# Substitutions in a nanobody modelled against a DUF3630 family protein

The target was a DUF3630 family protein from Chitinophagaceae.

Target sequence: MRPNDYNTNTTIIDDNATLQQFYGLTNELSRIRKVRFTSKHDEIDNIEWNFKYRGYPLSLNYSIYSGVTLTPQNSKDAKVVIELAGKLKSKTAHQ

Starting nanobody (VHH), numbered sequentially along the chain: EVQLVESGGGVVQPGGSLRLSCVASRITVSGRPMAWYRQTPGNQRDWLATIFSRDITEYADSVKGRFTVSRDNAKNTVYLQMNSLRPEDTALYYCRDELTDYWGQGTLVTVSS

Here is the predicted structure of the unmutated complex.
């Protein structure tokens, strides 16, 4: 199995993030053009922020076990996730 | 311990407006992600709005354009301005500090003709 074949739909943004860093990332995400938040699901050990980027439905997820990940709601939109992850990681590199 | 006290709920006709207040103690609301949620009986709490650092705001689709979250740092208070209220907005409304698991006791909003 090639490394990219089993995780192509989910991109790790920060696998060691705290909750505070997660909300900092959501703040930075809201500043990216064509990002519009739609809903949020908040459970004991994970948070799912749903939003649209360029009209594509995506999720920014926080887990106390795995940190922050970015996931397309439709599996065909994996390239959109990779594009957005690049923008988001470049903004967090200066924090 | 952190305390959040919501107020401003009441009975209002459809199309009406209300402003909810959330007074915080033992935290400073400035610069913290503060949020509003609501809950109807038998359902999970629904996220409505978050105000982030530098007063960046985000809203659930169900309230976007009708509700506005803001804060007054001098009063250590977060507000939810609710306009164009609908019967489906009837709920118990909660303020939350997103960095903790502290919730207020809620303030009841009833939208009924």
């Amino acid at each position: 199995m090639r490394p990219n074949d089993y995780n192509t739909n989910t991109t790790i943004i920060d696998d060691n993030a705290t909750l505070q860093q997660f909300y900092g990332l959501t703040n930075e995400l809201s500043r990216i053009r064509k990002v519009r938040f739609t809903s949020k699901h908040d459970e004991i050990d994970n948070i799912e922020w749903n939003f649209k980027y360029r009209g594509y439905p995506l999720s920014l997820n926080y887990s106390i076990y795995s940190g922050v990940t970015l996931t397309p709601q439709n599996s065909k939109d994996a390239k959109v996730v990779i594009e957005l992850a690049g923008k988001l990681k470049s903004k967090t590199a200066h924090q | 311990e952190v305390q959040l006290v919501e107020s401003g709920g009441g009975v209002v006709q459809p199309g009406g407006s209300l402003r909810l207040s959330c007074v915080a103690s033992r935290i400073t609301v400035s610069g913290r992600p503060m949020a509003w949620y609501r809950q109807t009986p038998g359902n999970q709490r629904d996220w409505l709005a978050t105000i982030f650092s530098r007063d960046i705001t985000e809203y659930a689709d169900s309230v976007k354009g009708r509700f506005t979250v803001s804060r007054d740092n001098a009063k250590n208070t977060v507000y939810l301005q609710m306009n164009s209220l609908r019967p489906e907005d009837t709920a118990l409304y909660y303020c939350r500090d997103e960095l903790t698991d502290y919730w207020g006791q809620g303030t009841l909003v009833t939208v009924s003709s």

Every structure and every effect on binding described here was a computational call, based on how a model judged the interface, and none was measured.

## CDR1 and the target's helical surface

The first mutant changed P to Q at position 33, in the binder's CDR1. In the starting design, the initial template, P33 packed against Y23 on the target's helical surface. The predicted outcome was a more stable complex.

Q33 gave up the contact with Y23 and formed a hydrogen bond with the target's T26. Nearby in CDR2, F52 gained packing against the target's S30 and F37, and I56 took over from E58 in touching S30. Proline has no side-chain group that can form a hydrogen bond, whereas glutamine carries an amide on a flexible arm. Reaching the threonine hydroxyl, together with the closer fit of CDR2, probably accounted for the gain. This mutant became the template.

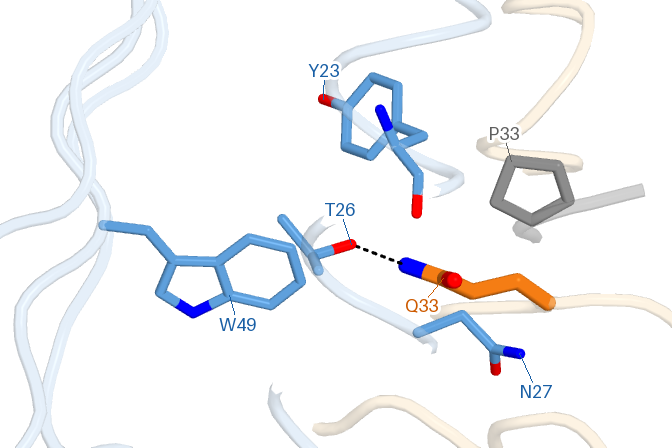
P to Q at position 33 near the target's Y23, T26, N27 and W49, with the old side chain in gray, the new one in orange and target residues in blue. Throughout, dashed lines are the polar contacts of just the one model drawn; the description keeps to bonds found in a majority of the models.

## CDR3, CDR2 and the target's strands

The next substitution was E to D at position 98, in CDR3. The binder's E98 packed against the target's Y23 and formed a salt bridge with K40, on a target strand. The change was predicted to hurt binding badly.

The model could not place this mutant on the target with confidence, so there were no new contacts to interpret. Aspartate keeps the negative charge but is one methylene shorter. Charge alone was evidently insufficient, and the full length of glutamate may have been needed to lie along Y23 and still reach K40. The template kept E98.

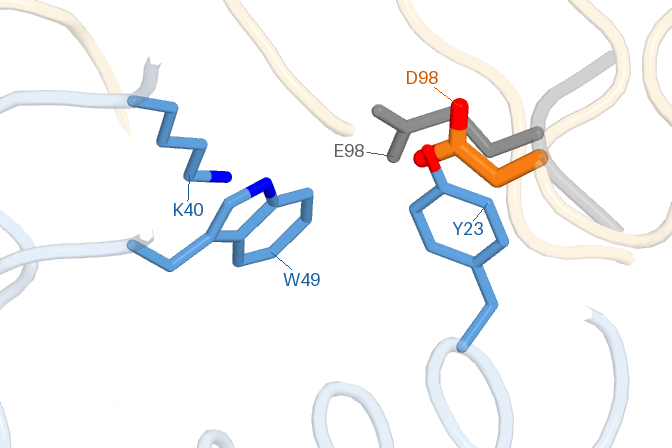
E to D at position 98, with the target's Y23, K40 and W49.

In CDR2, one mutant changed E to L at position 58. The binder's E58 lay against the target's F37 and made a hydrogen bond to that residue's backbone. With leucine introduced, the computed verdict was severe impairment.

No reliable binding arrangement emerged. Leucine might seem a natural neighbor for phenylalanine, but this position also faced the polar backbone of a strand. A branched, nonpolar side chain may have crowded that backbone while offering it no partner. The substitution was dropped.

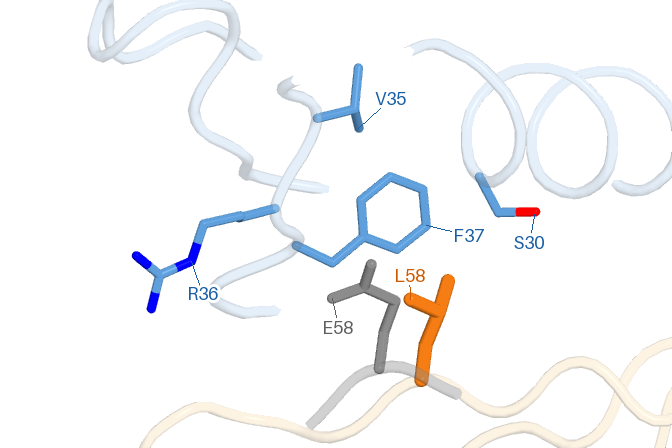
E to L at position 58, with the target's S30, V35, R36 and F37.

Back in CDR3, E to Y at position 98 replaced the glutamate that touched the target's Y23 and K40. Taken on its own, this substitution appeared to disfavor binding strongly in the model.

The position of the mutant on the target was uncertain. Tyrosine could in principle stack with Y23 or offer its hydroxyl to K40, but it is neutral and much bulkier than glutamate. It probably could not make up for the salt bridge, and it was not kept.

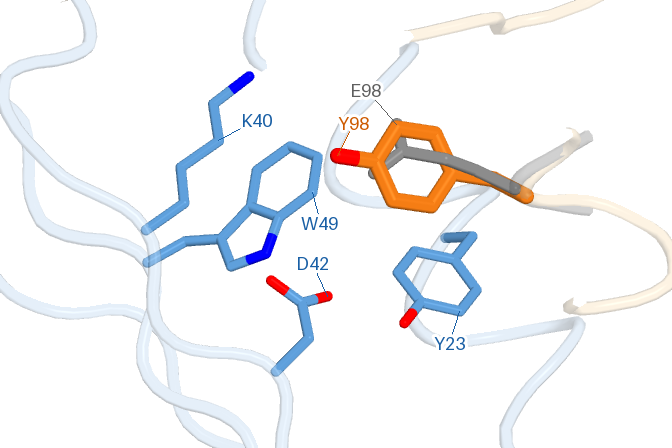
E to Y at position 98, with the target's Y23, K40, D42 and W49.

Another mutant changed R to I at position 96, also in CDR3. The binder's R96 formed a salt bridge with the target's D42 while lying close to the like-charged K40. By the prediction, isoleucine was likely a major setback.

The modelled complex was too uncertain to read. Removing the positive charge should have relieved any repulsion from K40, but it also took a partner away from D42. The result suggested that the attraction mattered more than the repulsion. R96 stayed in the template.

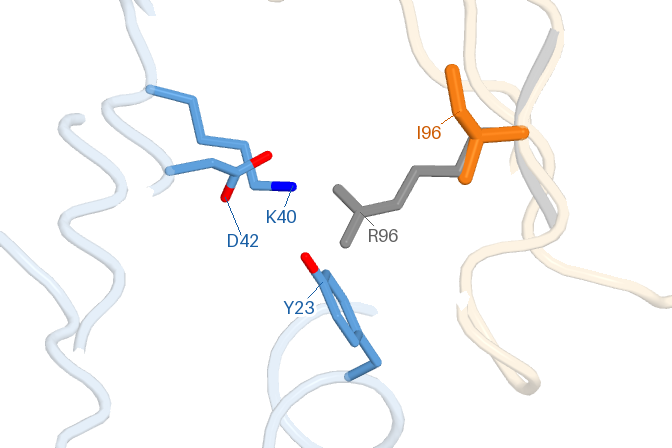
R to I at position 96, laid onto the template's pose, with the target's Y23, K40 and D42.

R to L at position 96 replaced the same partner of the target's D42 with a different aliphatic residue. Predicted affinity for the target worsened sharply.

Again the model found no trustworthy placement. Leucine branches farther from the backbone than isoleucine does, so their shared result argued against the branch point as the cause. More likely, neither hydrocarbon could satisfy the target's carboxylate. The template was unchanged.

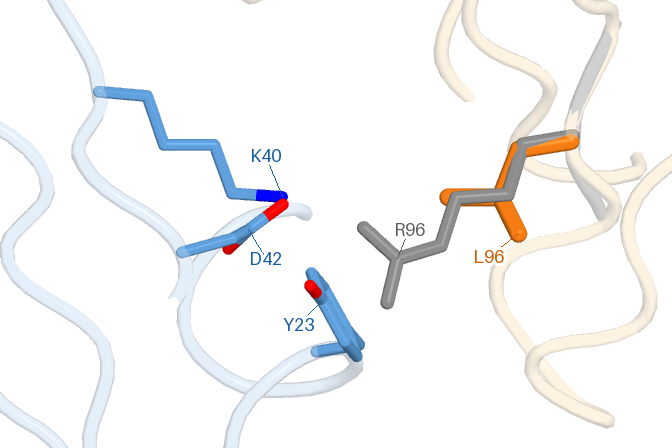
R to L at position 96, overlaid on the template's pose, with the target's Y23, K40 and D42.

R to F at position 96 put an aromatic ring where arginine had sat beside the target's K40 and D42. The computed outcome was a greatly destabilized complex.

This mutant also lacked a dependable binding mode. Phenylalanine retains some of arginine's size and flatness, and a ring can interact favorably with a lysine. It has no charge or hydrogen-bond donor for D42, however, so filling the space was apparently not enough. It was set aside.

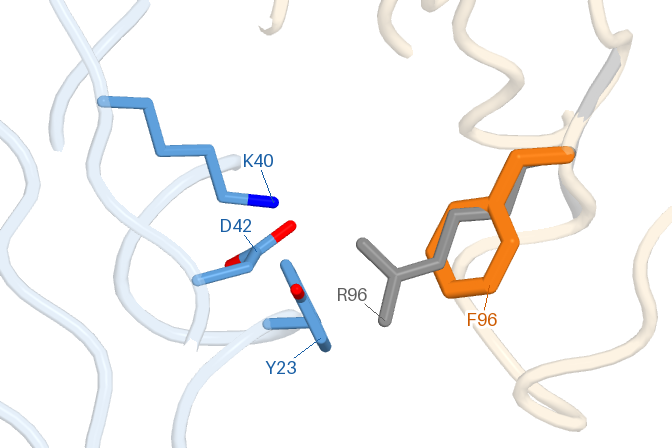
R to F at position 96, superimposed on the template's pose, with the target's Y23, K40 and D42.

Next came E to W at position 98, which placed the largest side chain at the binder's contact with the target's Y23 and K40. The model indicated that it hurt binding severely.

No well-defined complex was obtained. Like tyrosine, tryptophan offered more surface for packing at the cost of the negative charge. Loss of the bridge to K40, perhaps compounded by crowding, was the probable cause, and E98 remained.

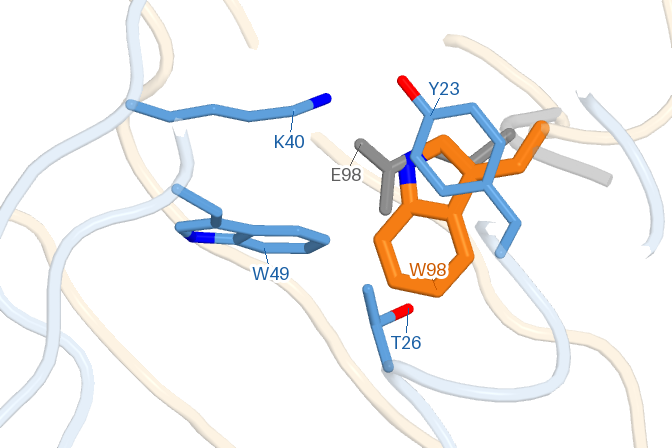
E to W at position 98, laid onto the template's pose, with the target's Y23, T26, K40 and W49.

Farther along CDR3, a mutant changed D to E at position 101. The binder's D101 had no persistent contact with the target. Once the longer acid was introduced, the predicted verdict for binding was a large impairment.

The model lost confidence in where the binder sat, and the contacts did not explain why. Glutamate might have disturbed the loop that presented R96 and E98, but this was only a conjecture. The template kept D101.

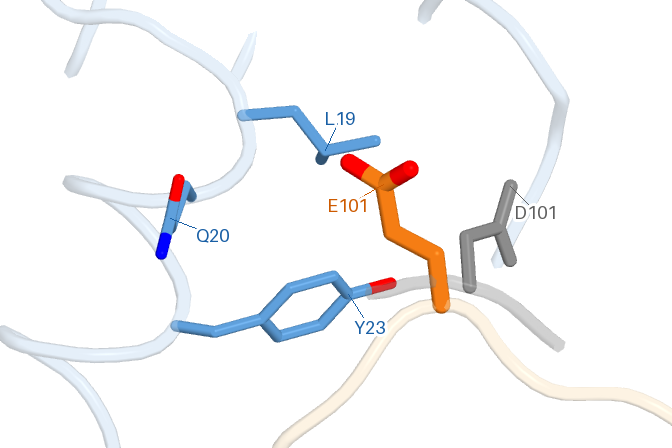
D to E at position 101, with the target's L19, Q20 and Y23.

R to D at position 96 reversed the charge of the binder residue that bridged to the target's D42 and lay near K40. Considered alone, the reversal appeared highly unfavorable for predicted binding.

No credible arrangement was found. An acid might have attracted K40, but it would also have faced D42 and sat near the binder's own E98. All the replacements at position 96 thus pointed to a need for arginine's long, positive side chain. In the template, R96 and E98 formed a complementary pair to the target's D42 and K40, and that pair was retained.

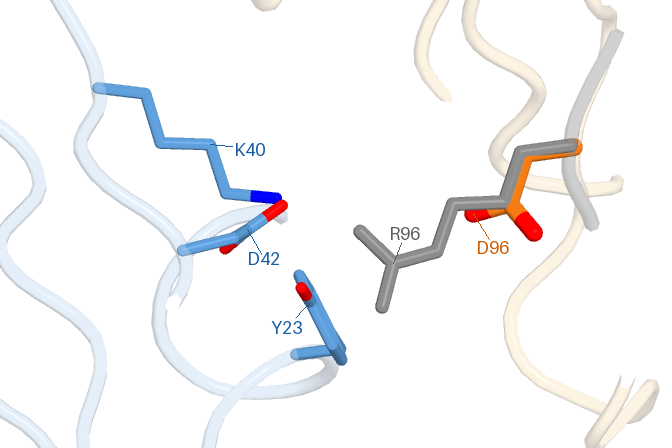
R to D at position 96, overlaid on the template's pose, with the target's Y23, K40 and D42.

## Around the target's Y23

The following mutant changed L to F at position 99, in CDR3. In the template, L99 only grazed the target's Q20 and Y23. In terms of predicted binding, the substitution was likely a wash.

F99 brushed Q20 and no longer touched Y23. A larger hydrophobic residue generally helps when it buries more surface, and this one seemed to find little to bury at the edge of the interface. The template kept leucine.

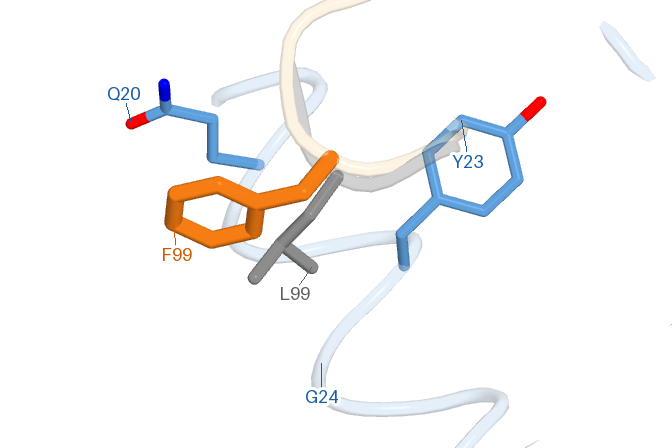
L to F at position 99, with the target's Q20, Y23 and G24.

In CDR1, Q to Y at position 33 replaced the glutamine that made a hydrogen bond to the target's T26. Computed affinity worsened.

Y33 packed against the target's Y23 and N27 and made a hydrogen bond to the backbone of Y23, but the bond to T26 was gone. Elsewhere, the binder's F52 lost contact with S30, and its E98 came close to the like-charged D42. Both shifts undid changes that had arrived with Q33, suggesting that the ring altered how the binder was seated. Extra contacts at one residue did not guarantee a better interface overall, and Q33 was kept.

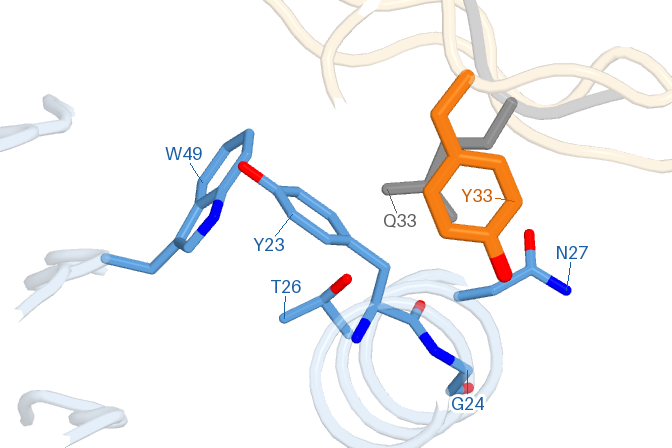
Q to Y at position 33, with the target's Y23, G24, T26, N27 and W49.

## Across CDR2 and CDR3

E to G at position 58 removed the CDR2 side chain that packed against the target's F37 and made a hydrogen bond to its backbone. The predicted outcome was a much more stable complex.

G58 made only faint contact with F37, and no new interaction appeared to explain the gain. Glutamate's hydrogen bond was evidently dispensable, so its loss alone could not explain the leucine result. One reading that fitted both mutants was that this spot had little room, with glutamate tolerated at a cost, leucine fitting poorly and glycine relieving the crowding. Glycine's backbone freedom may also have helped. This mutant, carrying Q33 and G58, became the template.

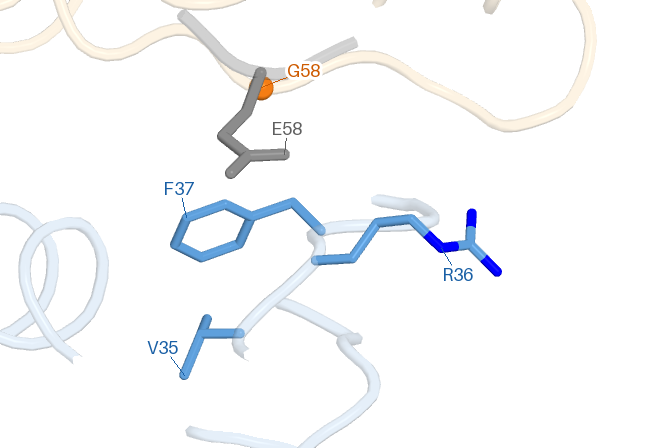
E to G at position 58, with the target's V35, R36 and F37.

On that template, D to G at position 101 removed a CDR3 side chain that still had no lasting contact with the target. The substitution made essentially no difference to predicted binding.

G101 did not engage the target either, although other contacts shifted. The binder's Q33 gained a hydrogen bond to the backbone of Y23, and its E98 moved near D42. Hydrogen bonds from the binder's Y37 to D42 and from its S53 to N27 were lost. These changes may have offset one another. Aspartate was not essential here, which suggested that the earlier result reflected something particular to glutamate or to the earlier template. D101 was retained.

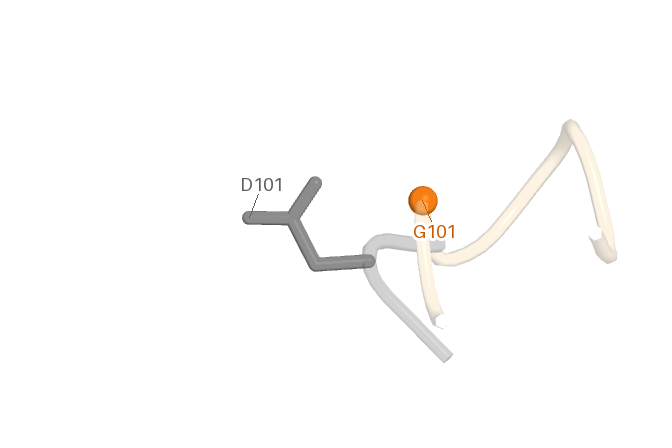
D to G at position 101, with no target residue close enough to be drawn.

E to S at position 98 put a small polar residue in place of the glutamate that lay along the target's Y23 and paired with K40. With serine introduced, the modelled verdict was a drastic impairment.

Even with G58 present, the binder could not be positioned reliably. Serine is unlikely to crowd anything, so excess bulk could not be the common explanation at this position. Aspartate had the charge without the length, the aromatics had size without the charge, and serine had neither. The site apparently needed both reach and negative charge, and the template kept E98.

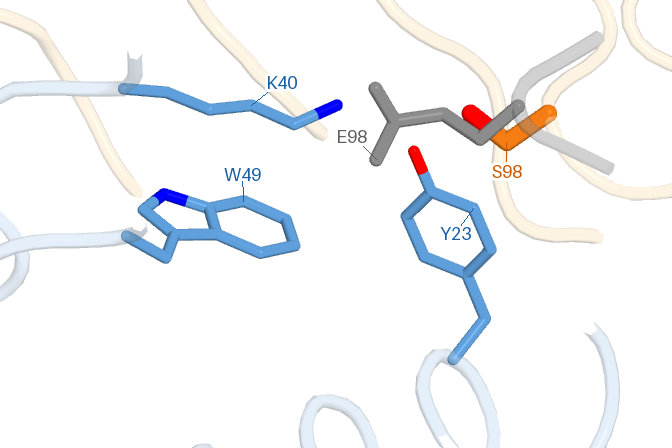
E to S at position 98, laid onto the template's pose, with the target's Y23, K40 and W49.

In CDR2, a mutant changed S to N at position 53. The binder's S53 made hydrogen bonds to the target's N27 through both its backbone and its side chain. Taken on its own, the substitution appeared roughly neutral for computed binding.

N53 kept the backbone hydrogen bond, while its side chain packed against N27 instead of bonding to it. The backbone interaction may have been the more important one, or the packing may have compensated for the lost bond. S53 stayed.

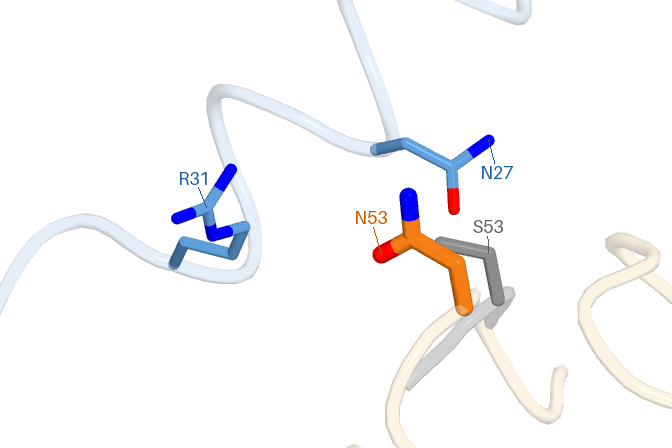
S to N at position 53, with the target's N27 and R31.

## The interface as a whole

The best design carried P to Q at position 33 and E to G at position 58. Its interface was modelled with confidence, and it was predicted to bind far better than the starting nanobody.

Final sequence: EVQLVESGGGVVQPGGSLRLSCVASRITVSGRQMAWYRQTPGNQRDWLATIFSRDITGYADSVKGRFTVSRDNAKNTVYLQMNSLRPEDTALYYCRDELTDYWGQGTLVTVSS

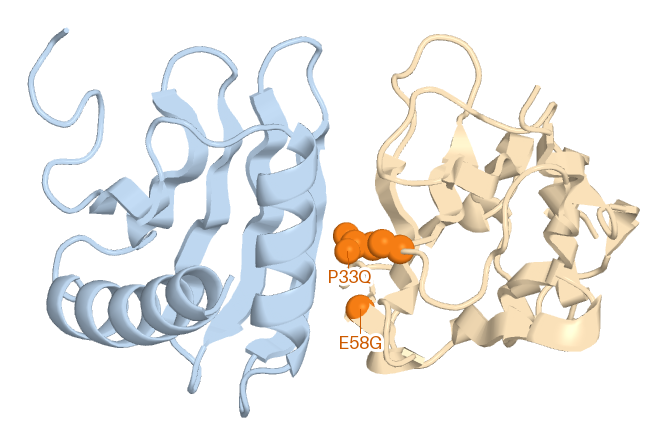
The whole final complex, with the target in pale blue, the binder in pale orange and the side chains that differ from the start as orange spheres.

Above all, the predictions favored a matched pair of charges in CDR3: arginine at binder position 96 for the target's D42, and glutamate at 98 for its K40 and Y23. They also favored glutamine at 33, whose amide reached the target's T26, and glycine at 58, which left room beside its F37. Positions 53 and 99 tolerated the alternatives tried, with no gain.

Other modelled contacts were never tested by substitution. The binder's aromatic F52 packed against the target's T26, N27, S30, F37 and W49. From the framework, W47 packed against S39, K40 and W49, Y37 made hydrogen bonds to K40 and D42, and D61 formed a salt bridge with R36 and a backbone hydrogen bond with T38.

The predictions argued against nonpolar or acidic residues at 96, shorter or uncharged residues at 98, leucine at 58, tyrosine at 33 and glutamate at 101. Overall, they favored well-placed polar and charged partners, with space left beside the target's strand, over added hydrophobic bulk.